Nanobody design against a Hyphomicrobiales PH domain-containing protein

The target is a PH domain-containing protein from Hyphomicrobiales, possibly one domain of it: MDSISRYHLSAHEAGLWNVIDTTTGGPAEVEVDGKFMLLYKLPREEAEGWSRTLNAGLGAHRPSRAKP

The starting nanobody, numbered sequentially like the target: QVQLVESGGGLVQAGGSLRLSCAVSGRTSNIGALGWFRQAPGKEREFVAGIWVDGGSTYVADSAKGRFTISRDNAKNSVYLQMDSLKPEDTALYYCAAYDLNARTSRNGLPGWAYWGQGTQVTVSS

Computed backbone of the complex, before any changes:
């Protein structure tokens, strides 16, 4: 059903979850209040919320990866 | 430094199977995931499968779902890709990679994947 969505949930351990960016194969990266954050080892509800937001195209901010 | 060395590539008939291996060594304290990528001629390198270092949960790209399985042997510091039901479109150079949780450097256009092996060729004939 949602196999074509860019962002997928993946269980990590002990009730923690990651949000995978399927275009990179790694944890999704977001900017919150000007700070970079990996969506890695989150409580389930937070990971679900981020997945819904990112797949809907809302609140998605891509931090710069290659800094000089 | 993390070193990754792939092996197990080769020529295989469509419908066949192949198992790739990746020996992992070096300082792995900041590594959150290990993964397999592939690159066919004229295409960008693409994610195939990953495994979270903590807990060992796995995830696969849609193109590999149901056919490929990633696994890890912590005692041998090795990661494997079992590829079943191979198709000619799976022909590619397959790379093992490590995701550094603290790296801010993009390699091959793939943020976070800071360490790469040299690759092992998989060729699937029809």
């Amino acid at each position: 059903m949602d196999s074509i969505s860019r962002y997928h949930l993946s269980a990590h351990e002990a009730g923690l979850w990651n949000v995978i960016d399927t275009t990179t194969g790694g944890p999704a990266e977001v900017e919150v209040d000007g700070k970079f954050m990996l969506l890695y080892k989150l409580p389930r509800e937070e990971a679900e919320g981020w997945s819904r937001t990112l797949n809907a195209g809302l609140g998605a901010h891509r931090p710069s990866r290659a800094k000089p | 430094q993390v070193q990754l060395v792939e092996s197990g590539g080769g020529l295989v008939q469509a419908g066949g199977s192949l198992r790739l291996s990746c020996a992992v060594s070096g300082r792995t304290s900041n590594i959150g995931a290990l993964g397999w990528f592939r690159q066919a001629p004229g295409k960008e390198r693409e994610f195939v499968a990953g495994i979270w270092v903590d807990g060992g949960s796995t995830y696969v790209a849609d193109s590999a779902k149901g056919r490929f399985t990633i696994s890890r042997d912590n005692a041998k510091n090795s990661v494997y890709l079992q590829m079943d039901s191979l198709k000619p479109e799976d022909t590619a150079l397959y790379y093992c990679a490590a995701y550094d949780l603290n790296a801010r450097t993009s390699r091959n256009g793939l943020p976070g994947w800071a360490y790469w092996g040299q690759g092992t060729q998989v060729t699937v004939s029809s």

All structures and binding effects described here were predicted by computation, and none was measured in the laboratory.

The first candidate was Y59R, in CDR2. The tyrosine lay against target I20 and G25 and hydrogen-bonded to the G25 backbone. Computed binding went down sharply, and the starting design remained the parent. The candidate could not be placed reliably on the target, but a flexible, charged arginine is probably a poor substitute for a ring resting on a nonpolar patch.

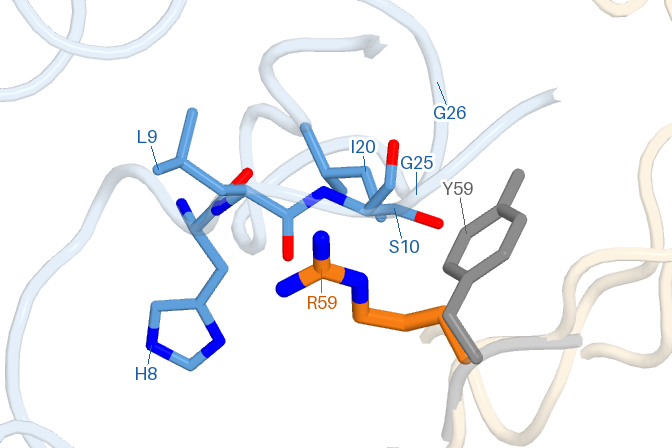
Y59R overlaid on the parent's pose near target I20 and G25, with the old side chain gray, the new one orange and target residues blue. These views use one predicted model apiece and draw its polar contacts as dashes; the text goes by what most predictions agree on, which may be fewer bonds.

D54N changed a CDR2 aspartate that touched target H12 and formed a salt bridge with K41, while sitting near the like-charged E13. It was predicted to be strongly deleterious, and no dependable pose emerged. Asparagine keeps the size but removes the charge, suggesting that attraction to K41 outweighed any repulsion from E13.

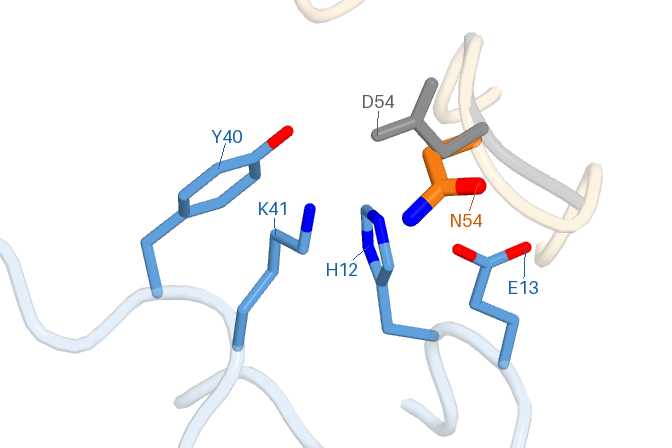
D54N overlaid on the parent's pose near target H12, E13 and K41.

G55S+L101Q altered a CDR2 glycine that grazed target H12 and E13, and a CDR3 leucine that rested on target Y40. The calculation heavily disfavored the pair. Binder S55 hydrogen-bonded to the target H12 backbone and Q101 to target Y40, but binder W52, Y99 and R104 each lost an interaction. Trading a nonpolar contact for a polar one may have been costly, though this candidate alone could not separate the changes.

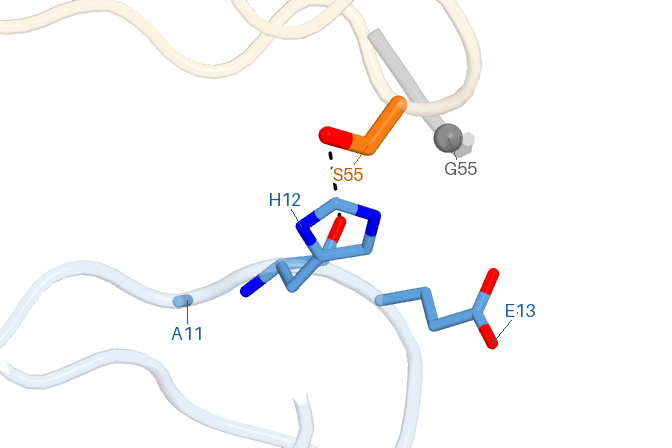
G55S beside target A11, H12 and E13.

A33L+R104F combined a change in CDR1, where the alanine had no lasting target contact, with one in CDR3, where the arginine touched target F36 and lay near the like-charged K67. Computed binding went up, and this candidate became the parent. Binder L33 brushed target G25, G26 and P27, while F104 lay along the target's C-terminal R65, A66, K67 and P68. Relief of charge repulsion and better filling of space were both plausible causes, but neither change was tested alone.

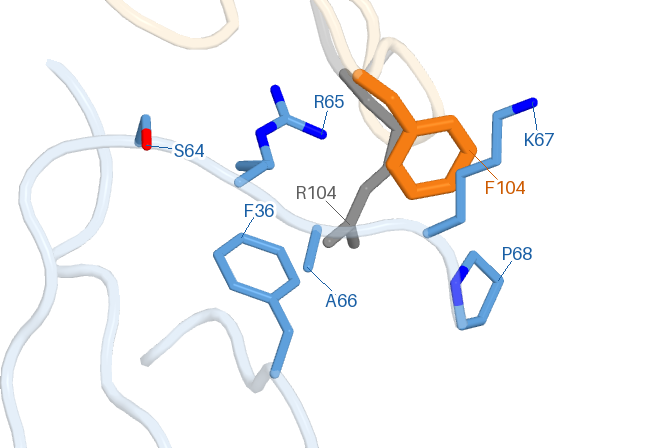
R104F with target F36 and the stretch from S64 to P68.

S57G removed a CDR2 side chain that leaned on target H12. The change was predicted to be neutral and was not kept. The glycine made no consistent contact, and binder D54 rearranged its hydrogen bonding to H12. The serine side chain apparently contributed little.

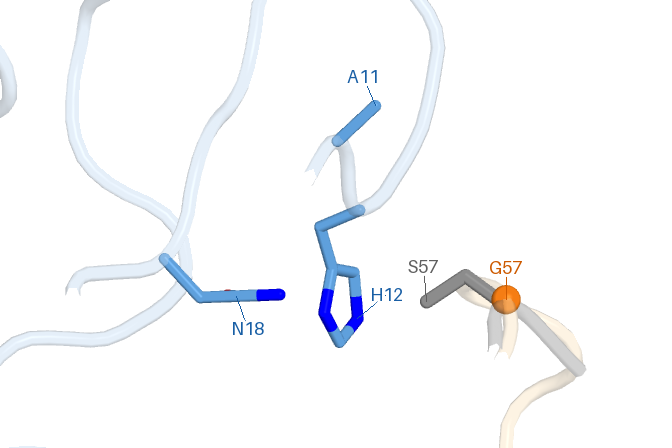
S57G near target A11, H12 and N18.

G55H+F104L replaced the CDR2 glycine, now clear of the target, and the phenylalanine lying along the target's tail. Computed binding hardly moved, so the parent stayed. Binder H55 touched and hydrogen-bonded to target E13, whereas L104 only skimmed target R65. A gain may have offset a loss, or neither interaction mattered much.

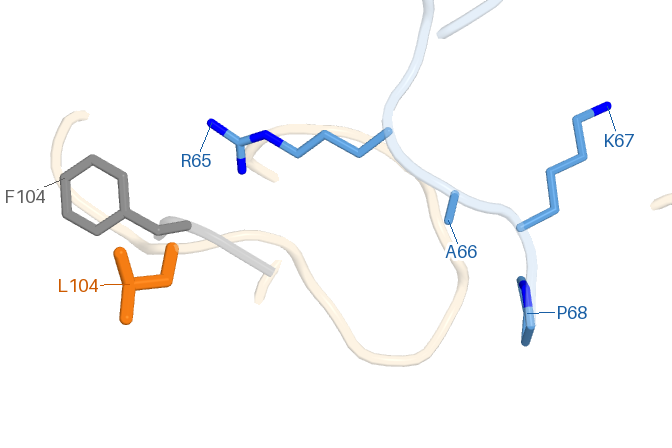
F104L beside target R65, A66, K67 and P68.

V53T changed a CDR2 residue that did not engage the target. The calculation showed no real preference, and valine was retained. The similarly shaped threonine also stayed out of the interface. Binder F104 gained contacts with target E29 and L38 and lost K67, hinting that its placement was loosely defined.

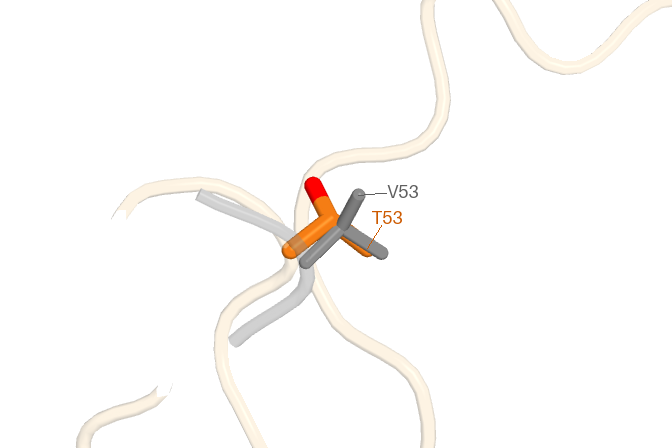
V53T, with no target residue close enough to be drawn.

N102G removed a CDR3 asparagine that only grazed target R65. It was predicted to be neutral and was set aside. The glycine lost that marginal contact, which had probably been worth little.

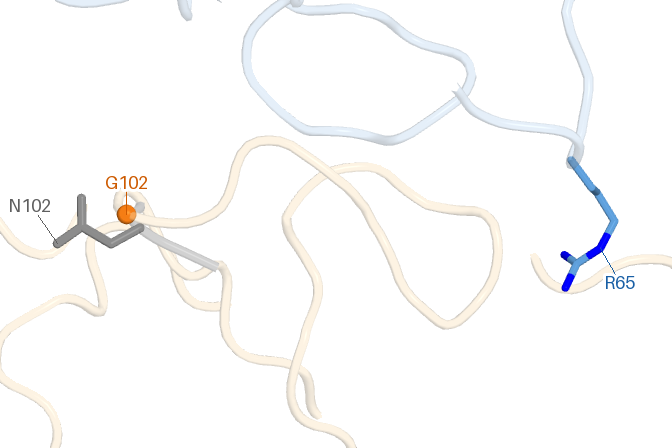
N102G near target R65.

S57D+T58A changed the CDR2 serine against target H12 and the neighboring threonine, which lightly touched target S10. Computed binding went down. Binder D57 met target A11 and formed a backbone-to-backbone hydrogen bond with it, A58 made no regular contact, and binder Y59 lost a hydrogen bond to target H8. A charge so close to the target strand may have been hard to accommodate, but losing the threonine could equally have been responsible.

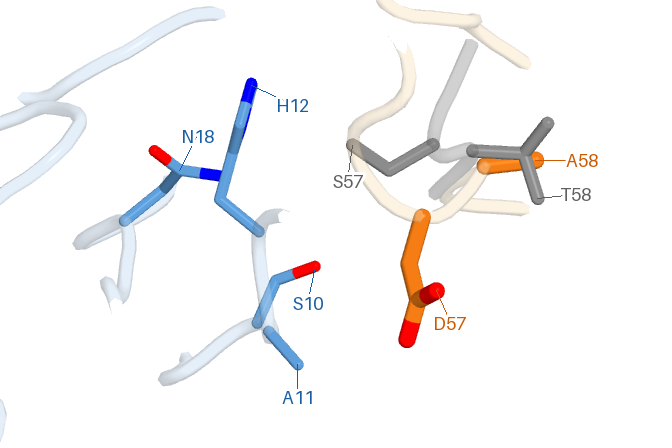
S57D+T58A near target S10, A11, H12 and N18.

Y59R+N102D replaced the tyrosine, which in this parent touched target I20 and H8 and hydrogen-bonded to H8, along with the asparagine at the edge of target R65. The pair was strongly disfavored by the calculation. Binder R59 kept I20 but lost H8, and D102 found no stable partner. Since Y59R had also fared badly alone, the arginine was the likelier cause.

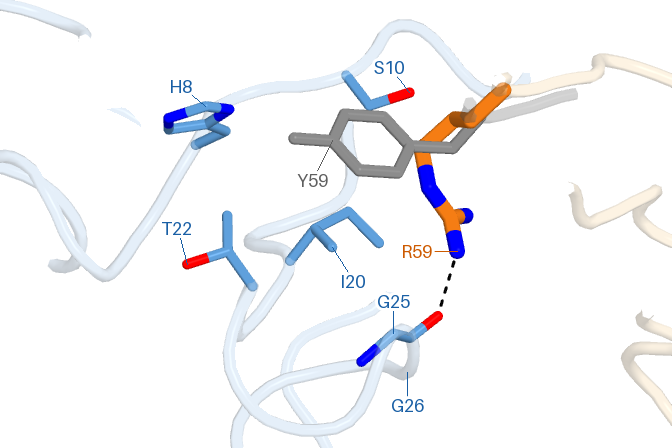
Y59R near target H8, I20 and G25.

W52H+W113V replaced two tryptophans. In CDR2, W52 nestled among target H12, N18, P27 and Y40, and in CDR3, W113 hydrogen-bonded to the target T24 backbone. Computed binding fell steeply, and the model gave no trustworthy arrangement of the complex. Both replacements were much smaller and probably left gaps, though the cost could not be divided between them.

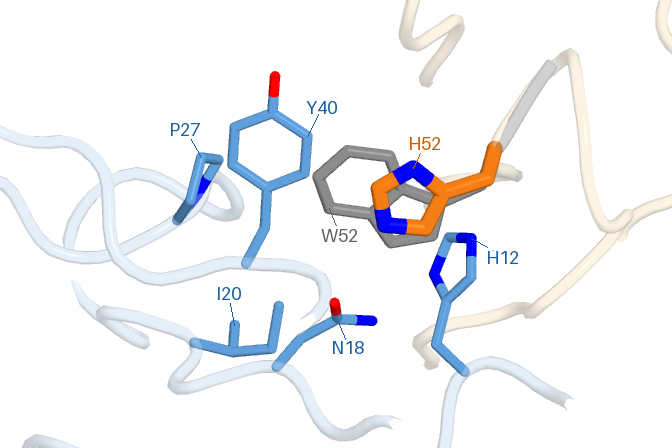
W52H overlaid on the parent's pose among target H12, N18, P27 and Y40.

G55S was then tried alone, at the glycine that had no sustained target contact in this parent. It was predicted to be beneficial and was carried forward in the new parent. The serine sat against target H12 and hydrogen-bonded to its backbone, while binder D54 bonded to H12 and S57 to the target A11 backbone. A small polar residue seemed to complete a network along this strand, whereas the larger histidine had engaged E13. The result also pointed to L101Q as the liability in the earlier pair, although the parent had since changed.

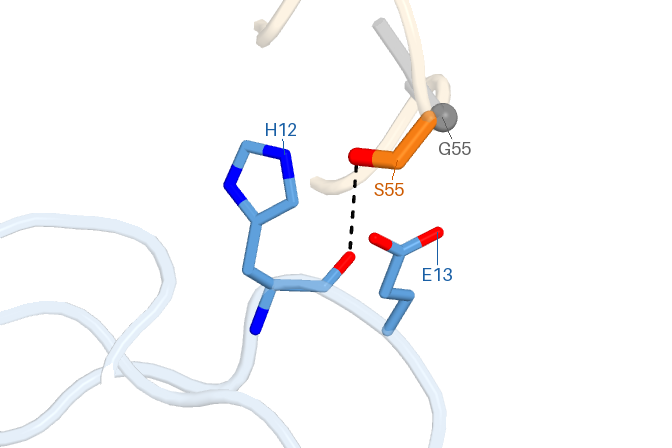
G55S beside target H12 and E13.

N108G changed a CDR3 asparagine that lay outside the interface. Computed binding was essentially unchanged, and the parent stood. The glycine made no contact either, consistent with a position that had little part in recognition.

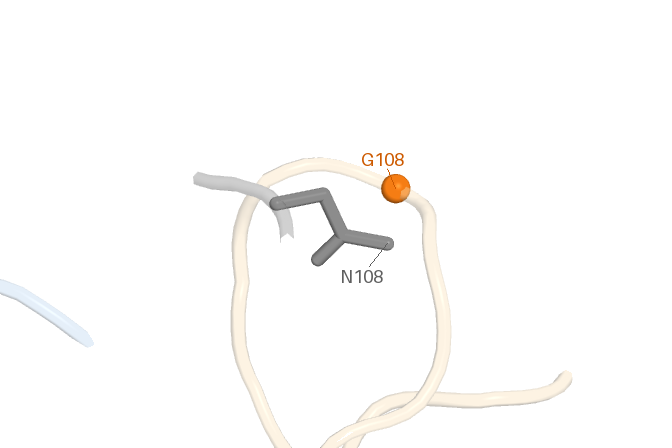
N108G, with the parent overlaid on the new pose and no target residue close enough to be drawn.

W52F put a smaller aromatic ring in place of the tryptophan among target H12, N18, P27 and Y40. The calculation disfavored it. The phenylalanine kept all those neighbors and added I20, so the contacts did not explain the result. The broader indole may simply have filled the site better, which would also fit the outcome of the candidate containing W52H.

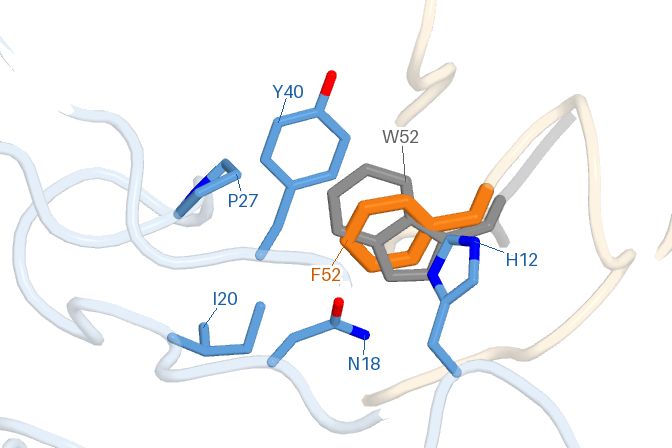
W52F among target H12, N18, I20, P27 and Y40.

A103L+G109P altered two CDR3 residues, an alanine away from the target and a glycine just touching target T24. The combination was predicted to be neutral and was not adopted. Binder L103 remained out of contact, and P109 met target F36 and R62, but binder L110 lost its contact with T24. The loop appeared to exchange one contact surface for another.

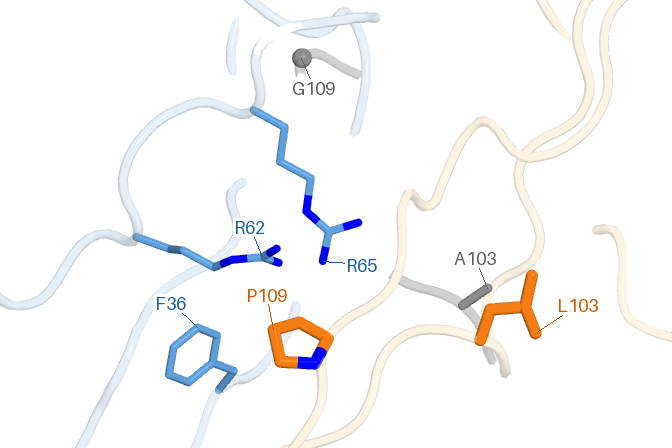
A103L+G109P near target F36, R62 and R65, with the parent overlaid on the new pose.

V53T was tried again, now next to a loop carrying S55, with the valine still off the target. Computed binding stayed about level, and the change was dropped. The threonine again found no partner, suggesting that either small branched residue served here.

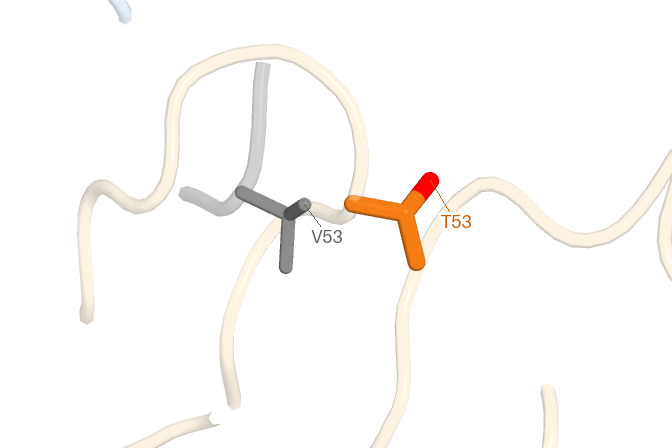
V53T in the parent carrying S55, with no target residue near enough to be drawn.

S106E added a negative charge at a CDR3 serine with no persistent target contact. The calculation neither favored nor disfavored it, and the parent was kept. The glutamate only brushed target S64 and formed no salt bridge with the nearby R65, which probably explains why the charge added nothing.

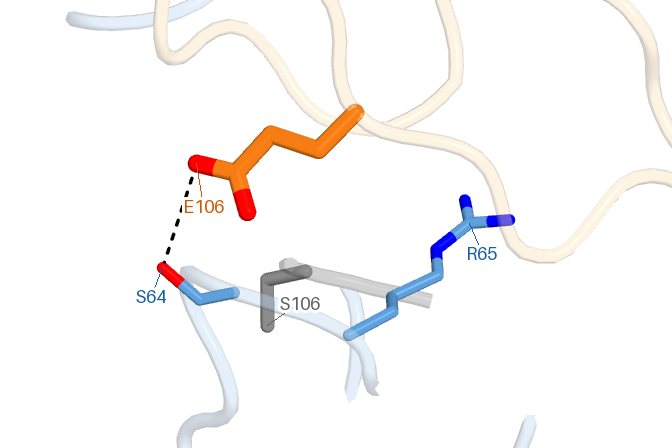
S106E near target S64 and R65, with the parent overlaid on the new pose.

The best design overall carried A33L+G55S+R104F. It had a confidently modelled interface and was predicted to bind far better than the starting nanobody: QVQLVESGGGLVQAGGSLRLSCAVSGRTSNIGLLGWFRQAPGKEREFVAGIWVDSGSTYVADSAKGRFTISRDNAKNSVYLQMDSLKPEDTALYYCAAYDLNAFTSRNGLPGWAYWGQGTQVTVSS

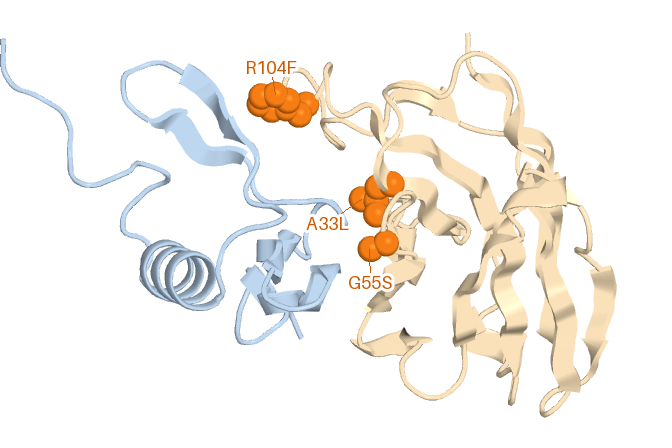
The final complex, with the target pale blue, the binder pale orange and the side chains that differ from the start shown as orange spheres.

The predictions favored a binder anchored through CDR2 on the target strand around H12. They preferred tryptophan at binder position 52, among target H12, N18, P27 and Y40, and a negative charge at 54, paired with target K41. Serine at 55 was favored for its hydrogen bond to the H12 backbone, and tyrosine at 59 covered target I20. Position 57 accepted serine or glycine.

The rest of the modelled interface was mostly nonpolar. Framework F47 rested on target G25, binder Y99 on target P27 and L38, and binder L101 on target Y40. Binder L110 and P111 lay against target T24, whose backbone hydrogen-bonded to binder W113. Of these, only L101 and W113 were varied, each in a pair. L33 and F104 were favored together, but F104 ended up against target L38, so its earlier contacts with the target's tail are an uncertain basis for design.

The calculations argued against arginine at binder position 59, a smaller ring at 52 and loss of the charge at 54. With less certainty, they also disfavored glutamine at 101, valine at 113 and S57D+T58A. Changes at 53, 102, 103, 106, 108 and 109 brought no predicted gain, and additional hydrogen bonds did not reliably improve computed binding when existing contacts were given up for them.